Mutations in a minibinder designed against an ASCH domain-containing protein

Target, an ASCH domain-containing protein from Hymenobacter: MKALSLIQPYATLIQLGYKQFETRSWSTKHRGHLAIHASVGKPYWARHVCENNSYIREALAKHGLTFDSLPRGAILGTCNVDDCFNIIGKDSIVGLTTKAGEVVVAKGDLSQMEIAAGDYCEGRFAWKLSDVVTIMPPIPCRGSLSLWQVPDEVVDQFPASA

Starting binder, 87 residues: MTLEELVEEARRKYPGANFALLRSRKNKDRVIRRMRAIAFPGVPDEELELIVAVMAGFLQGVKNVSLDELTELLMDRYFKWLRENEQ

Predicted complex (target, then binder):
Amino acid sequence: MKALSLIQPYATLIQLGYKQFETRSWSTKHRGHLAIHASVGKPYWARHVCENNSYIREALAKHGLTFDSLPRGAILGTCNVDDCFNIIGKDSIVGLTTKAGEVVVAKGDLSQMEIAAGDYCEGRFAWKLSDVVTIMPPIPCRGSLSLWQVPDEVVDQFPASA
Amino acid sequence: MTLEELVEEARRKYPGANFALLRSRKNKDRVIRRMRAIAFPGVPDEELELIVAVMAGFLQGVKNVSLDELTELLMDRYFKWLRENEQ
Repeated sequence: MKALSLIQPYATLIQLGYKQFETRSWSTKHRGHLAIHASVGKPYWARHVCENNSYIREALAKHGLTFDSLPRGAILGTCNVDDCFNIIGKDSIVGLTTKAGEVVVAKGDLSQMEIAAGDYCEGRFAWKLSDVVTIMPPIPCRGSLSLWQVPDEVVDQFPASA
Repeated sequence: MTLEELVEEARRKYPGANFALLRSRKNKDRVIRRMRAIAFPGVPDEELELIVAVMAGFLQGVKNVSLDELTELLMDRYFKWLRENEQ
């Protein structure tokens, strides 16, 4: 199974359903199952975001989570990669198109929660995620850059529902 | 500590430290827009440009990073500095 590593809180925001698009500087042709991995990193900028972005702070608080309590170095669950879109627009007025230029999300129609939970700059890509399945407890696992293959011994620990 | 004081400290400690990536106006503008989107809502471009310049000085020796990696390092270094000077 392919996996993607994210700095917290973004991995947990996917698993809780607040974040339905993963934003990256690179596109992908991968479709289907994706394991969501929370990286070990605790960068100061991510702490600042958890403490000071009202949408993210409120979402975490609703679930009794803090920057320090978030799981790290582990697979949190799985999802499905449905598509990969181009980000277009300027500032906070952004939209999503297919590679052919077909409008999928009109400029200004992305929710403030999605904007807070991603990095929506023109020229980046938004991966549409669905079918989130949470693995509890998280499965300890080392991450890698970009899309990486989950080791078989780690996949064997996944519940049948993932 | 004020932003001006931070600028003077960085110039004194790290004179001439620059990233080739940040010499491009296009790249600098992408860094600034990305920083504002992630962690600096409502901060003017001129203030973000100063933060970028100063933090790039503190990141002397970092090599072979993409523009996105550099943006994250700049943000991380700034918020680390703020916590270290939280008095």

The site on the target comprises a helical stretch (Tyr44, Trp45, Arg47, His48, Val49, Glu51, Asn52), loop residues (Ser25, Pro43, Lys90 to Ser92, Asp119 to Glu122) and the strand residue Arg124. All structures and binding outcomes here are computed, not measured. Each mutant is made from the best design so far and compared with it. Mutations are always in the binder.

The first mutant carries Glu72Leu in helix 4. The starting binder has no reliably predicted placement on the target, so Glu72 has no known partners. The prediction flags a possible affinity loss, and the mutation is dropped. The mutant's placement is also uncertain, leaving no contacts to explain the result.

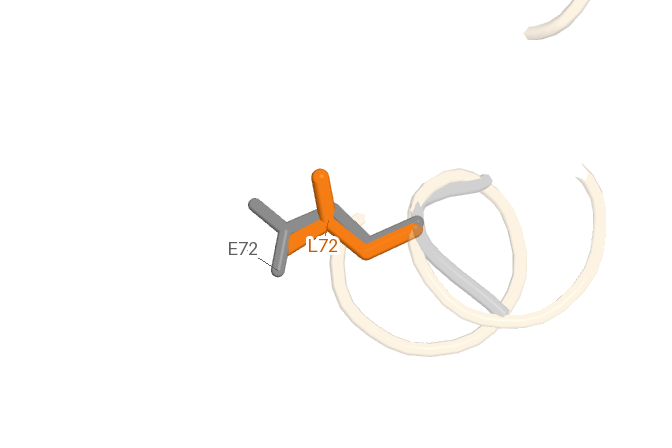
Glu72Leu, with the old binder laid onto the new pose and the old side chain gray and the new orange; target residues, blue in these close-ups, are too distant to appear here. Throughout, dashed lines are the polar contacts of just the one model drawn; the text goes by what most predictions agree on, which may be fewer bonds.

The next mutant combines Arg30Asn in helix 2 with Glu72Val and Asp76Ile in helix 4, again at positions without known partners. The set is likely a setback for predicted binding and is not kept. The binder still finds no definite position, and the effects cannot be separated.

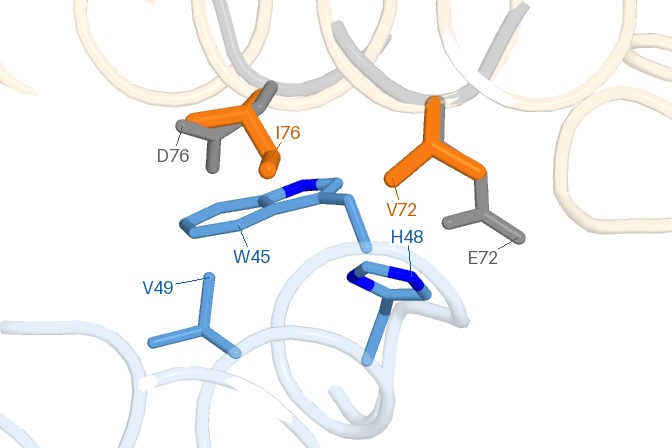
Asp76Ile and Glu72Val with target Trp45, His48 and Val49, the old binder laid onto the new pose.

Ala37Met in helix 2 is then joined by Glu72Leu and Arg83Tyr in helix 4, still with no earlier contacts to go on. Given these mutations, the model expects greatly improved binding, and all are carried forward. A well-defined complex appears, with Met37 against target Tyr120, Leu72 against Trp45 and Tyr83 against Tyr44. Nonpolar and aromatic side chains plausibly suit these exposed rings. Glu72Leu did not help alone, so the gain appears to need at least one of its companions.

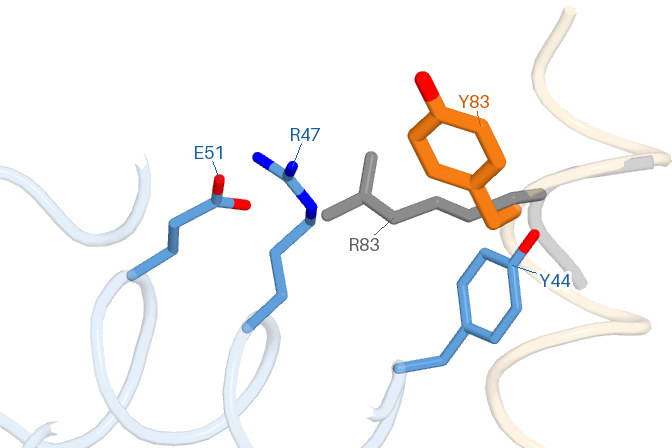
Arg83Tyr with target Tyr44, Arg47 and Glu51.

Arg36Phe and Lys80Glu follow. Arg36, in helix 2, has no lasting contact with the target, while Lys80, in helix 4, rests against target Tyr44. Judged against the best design so far, the pair confers sharply diminished predicted binding and is discarded. The complex is no longer well defined. Glutamate may cover an aromatic ring less well than lysine's long chain, but the new phenylalanine could also be responsible.

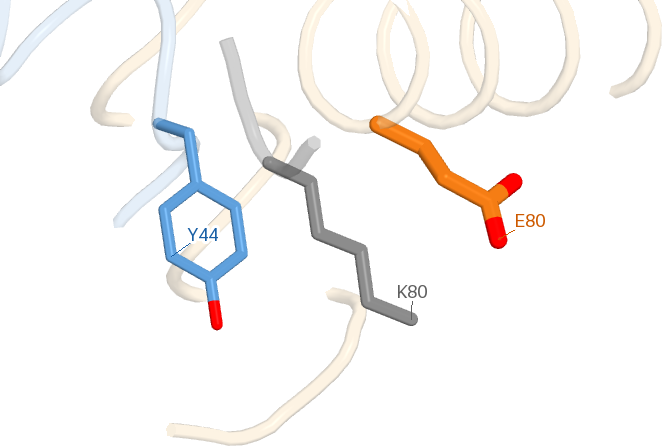
Lys80Glu with target Tyr44, the mutant laid onto the earlier design's pose.

Met37Ile is paired with Asp76Leu. Met37 touches target Tyr120, and Asp76 lies against Pro43, Tyr44 and Trp45, hydrogen bonding to the backbone of the latter two. The pair is flagged for a possible large affinity loss and is not kept. No dependable pose remains. Leucine cannot accept backbone hydrogen bonds, and branched isoleucine lacks methionine's reach, so either may contribute.

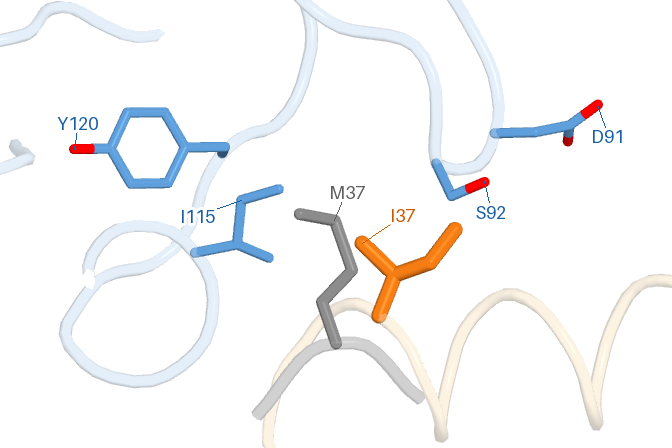
Met37Ile with target Asp91, Ser92, Ile115 and Tyr120.

Leu82Lys changes a helix 4 residue that does not consistently touch the target. It is likely a large improvement in predicted binding and is carried forward. Lys82 has no consistent partner either, so contacts do not explain the gain. An indirect effect on the binder's own fold or surface is possible.

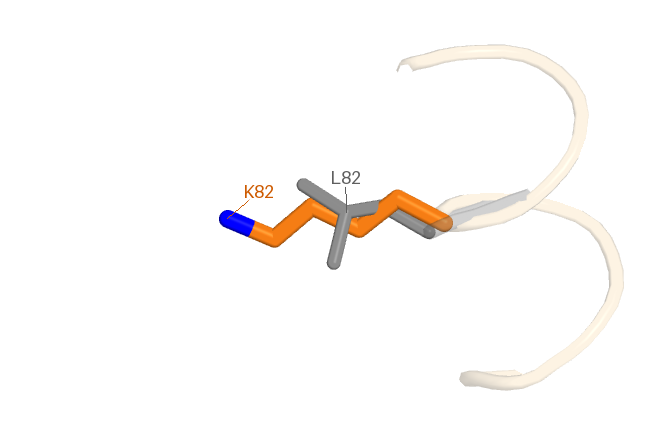
Leu82Lys, with no target residue near enough to be drawn.

Asp76Trp replaces the aspartate that now touches target Pro43 and Trp45 and hydrogen bonds to the Tyr44 backbone. Given this mutation, the model expects much weaker binding, and Asp76 stays. The mutant cannot be placed with confidence. A small carboxylate probably suits the backbone NH groups exposed at the start of the target helix, whereas an indole is bulky and cannot accept those bonds.

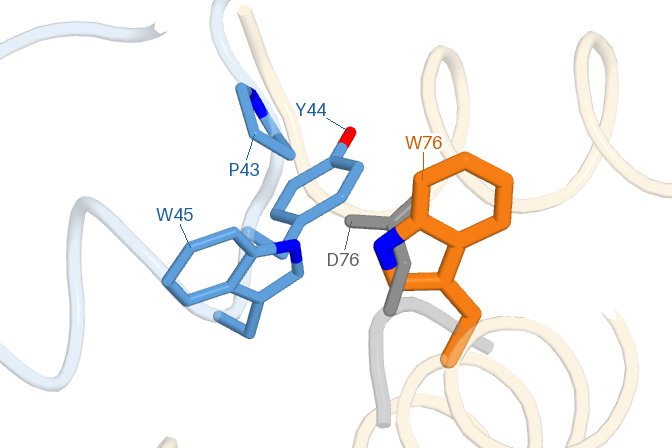
Asp76Trp with target Pro43, Tyr44 and Trp45, the mutant laid onto the earlier design's pose.

Phe79Tyr adds a hydroxyl to a helix 4 ring nestled among target Tyr44, Trp45 and His48. Against the best design so far, it confers essentially no change in predicted binding, and Phe79 is retained. Tyr79 keeps the same neighbors and hydrogen bonds to His48, but the bond between His48 and the backbone of binder Ala39 disappears. The exchange may roughly cancel out.

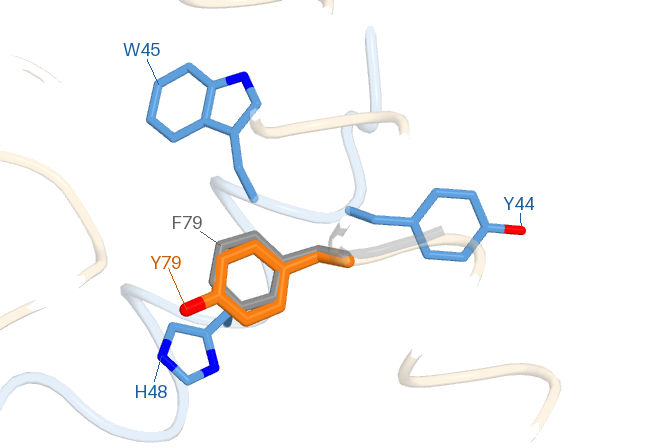
Phe79Tyr with target Tyr44, Trp45 and His48.

Asp76Phe, Phe79Leu and Lys80Gln together alter the helix 4 face that meets target Pro43, Tyr44, Trp45 and His48. The prediction flags a possible steep drop in affinity, and the set is dropped. The binding arrangement becomes uncertain. Losing the aspartate might suffice, but the ring at 79 and the charge at 80 go with it.

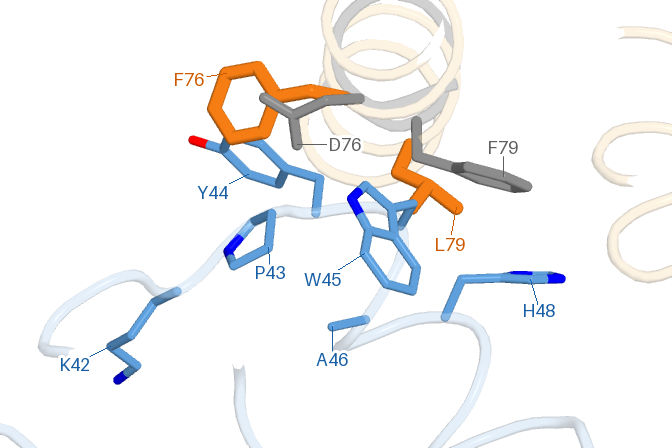
Phe79Leu and Asp76Phe with target Lys42 to Ala46 and His48, the mutant laid onto the earlier design's pose.

Another mutant carries Ile38Met, Asp76Pro and Lys80Arg. Ile38, in helix 2, contacts target Trp45 and Asp119, Asp76 bonds to the Tyr44 backbone, and Lys80 lies along the Tyr44 side of the site. This is likely a major setback for predicted binding and is not adopted. The model cannot settle on a complex. Proline removes the carboxylate and may distort helix 4, so the result says little about the two milder mutations.

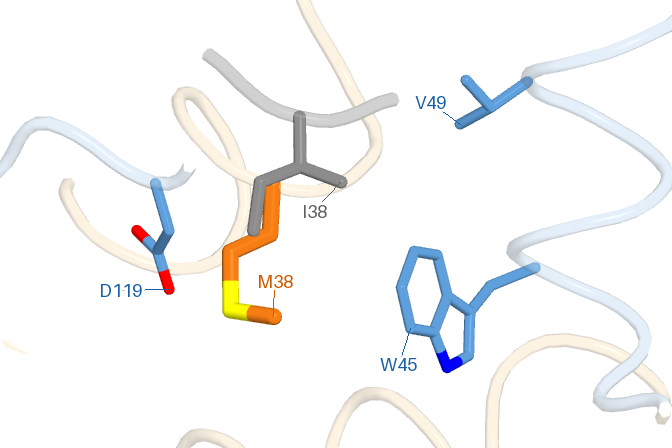
Ile38Met with target Trp45, Val49 and Asp119, the mutant laid onto the earlier design's pose.

Gly16Asp falls in a binder loop with no persistent target contact. Given this mutation, the model expects about the same binding, and Gly16 stays. Asp16 also remains clear of the target, which probably accounts for the indifference.

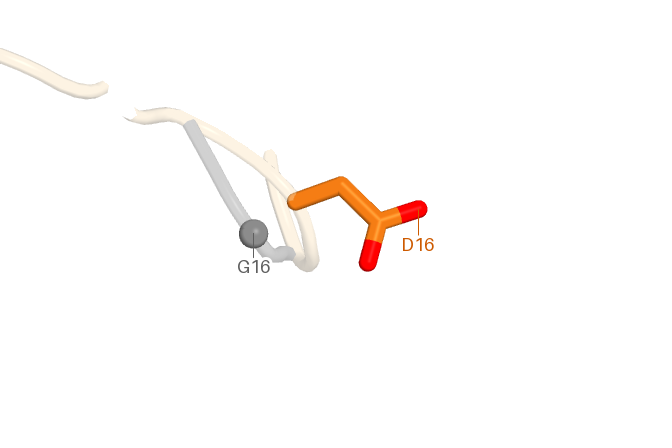
Gly16Asp, with no target residue close enough to show.

Arg30Trp, Asp68Tyr and Phe79Val come together. Arg30 touches target Cys121 and hydrogen bonds to the Glu122 backbone, Asp68 in helix 4 forms a salt bridge with Arg124, and Phe79 meets Tyr44, Trp45 and His48. Relative to the best design so far, the set confers greatly diminished predicted binding and is discarded. No reliable placement survives. The lost polar pairings and the smaller side chain at 79 are all plausible causes.

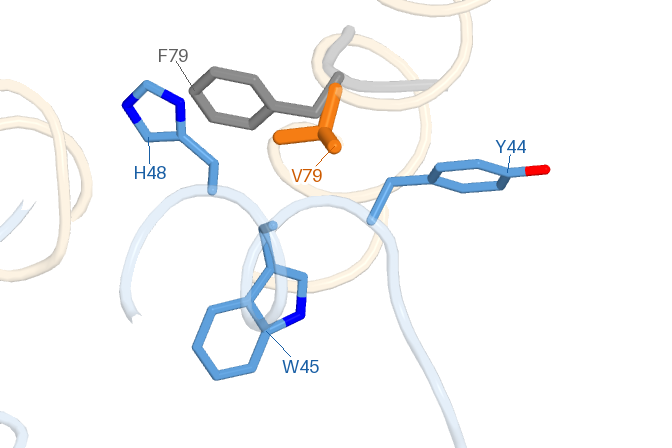
Phe79Val with target Tyr44, Trp45 and His48, the mutant laid onto the earlier design's pose.

Arg34Gln is combined with Leu72Tyr. Arg34, in helix 2, touches target Cys121 and forms a salt bridge with Asp119, but sits near the likewise positive Arg124. Leu72 leans on Trp45. The pair is flagged for a possible affinity gain and is carried forward. Gln34 and Tyr72 both touch and hydrogen bond to Asp119, while keeping the Cys121 and Trp45 contacts, respectively. Binder Met37 shifts from target Asp91 to Cys121, Asp76 regains its bond to the Trp45 backbone, and Arg33 comes near the positive target Lys90. Relieved repulsion at 34 and a ring with a hydroxyl at 72 may both help, though neither mutation is tested alone.

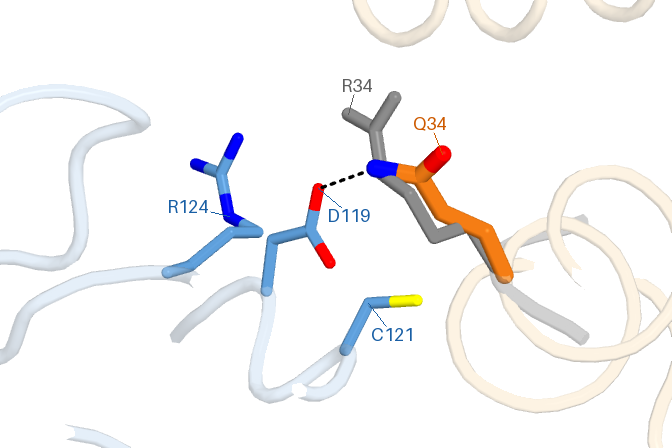
Arg34Gln with target Asp119, Cys121 and Arg124.

Arg33His is tried with Ala39Glu. Arg33, in helix 2, touches target Lys90 and Asp91 and forms a salt bridge with Glu122, while the loop residue Ala39 bonds to His48 through its backbone. The pair is likely a large setback for predicted binding and is not kept. His33 touches Asp91 and Cys121 but loses the salt bridge. Glu39 hydrogen bonds to His48 and contacts Val49. Binder Met37 regains Asp91, but Ile38 loses its contact with Trp45 and Asp76 its bond to that residue's backbone. The missing salt bridge and looser hold on Trp45 may outweigh the new contacts.

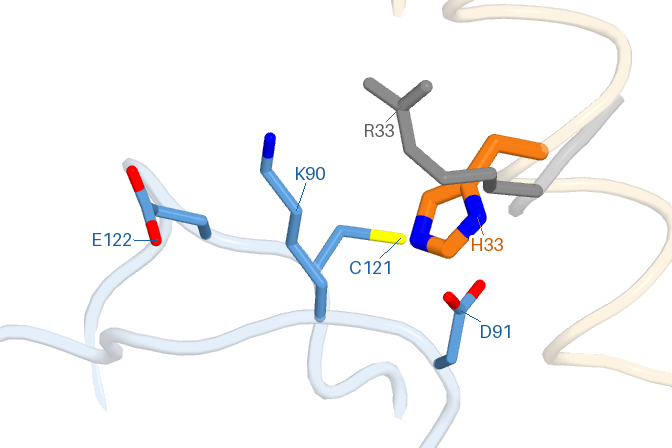
Arg33His with target Lys90, Asp91, Cys121 and Glu122.

Tyr72Glu restores the starting residue in place of a tyrosine that contacts target Trp45 and hydrogen bonds to Asp119. Given this mutation, the model expects much poorer binding, and Tyr72 stays. Glu72 only grazes Trp45, binder Gln34 stops packing against Asp119, and Arg33 leaves Lys90. In this pose, glutamate probably covers the indole poorly and may be repelled by Asp119.

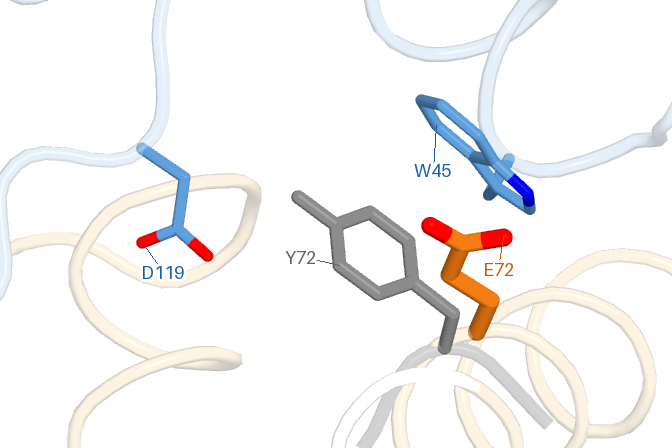
Tyr72Glu with target Trp45 and Asp119.

The best design overall carries Arg34Gln, Ala37Met, Glu72Tyr, Leu82Lys and Arg83Tyr. It has a confidently modelled interface and is predicted to bind far better than the start.

Final binder: MTLEELVEEARRKYPGANFALLRSRKNKDRVIRQMRMIAFPGVPDEELELIVAVMAGFLQGVKNVSLDELTYLLMDRYFKWKYENEQ

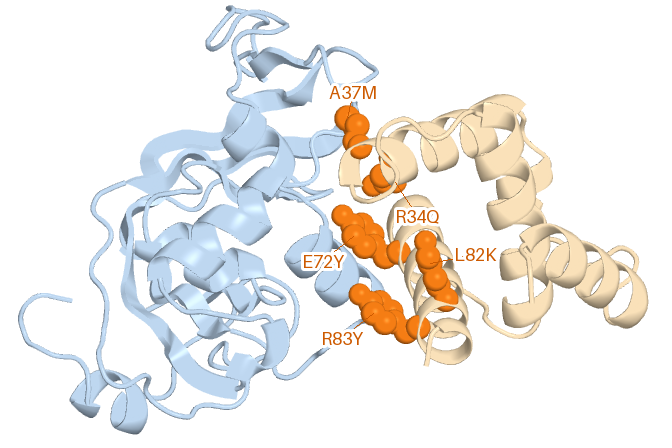
The final complex, with the target pale blue, the binder pale orange and side chains that differ from the start as orange spheres.

The predictions favor a binder that covers target Tyr44, Trp45 and His48 with aromatic and nonpolar groups. Position 79 accepts phenylalanine or tyrosine, Tyr72 bridges Trp45 and Asp119, and Tyr83 lies against Tyr44, Arg47 and His48 while hydrogen bonding to Glu51. Ile38 and Met75 add cover on Trp45, and Lys80 on Tyr44. Amid this packing, the predictions favor a small hydrogen bond acceptor, Asp76, facing the target backbone.

Along the target loops, the favored design uses flexible Met37 against Ser92, Tyr120 and Cys121, neutral Gln34 at Asp119, Arg30 and Arg33 at Glu122, and Asp68 opposite Arg124. Support for these comes from contacts and combined mutants. Lys82 is strongly favored over leucine despite lying outside the interface. The clearest things to avoid are tryptophan at 76 and, in this pose, glutamate at 72. Other nonpolar residues at 76 and nonaromatic residues at 79 also appear only in mutants predicted to bind worse, though always alongside other mutations.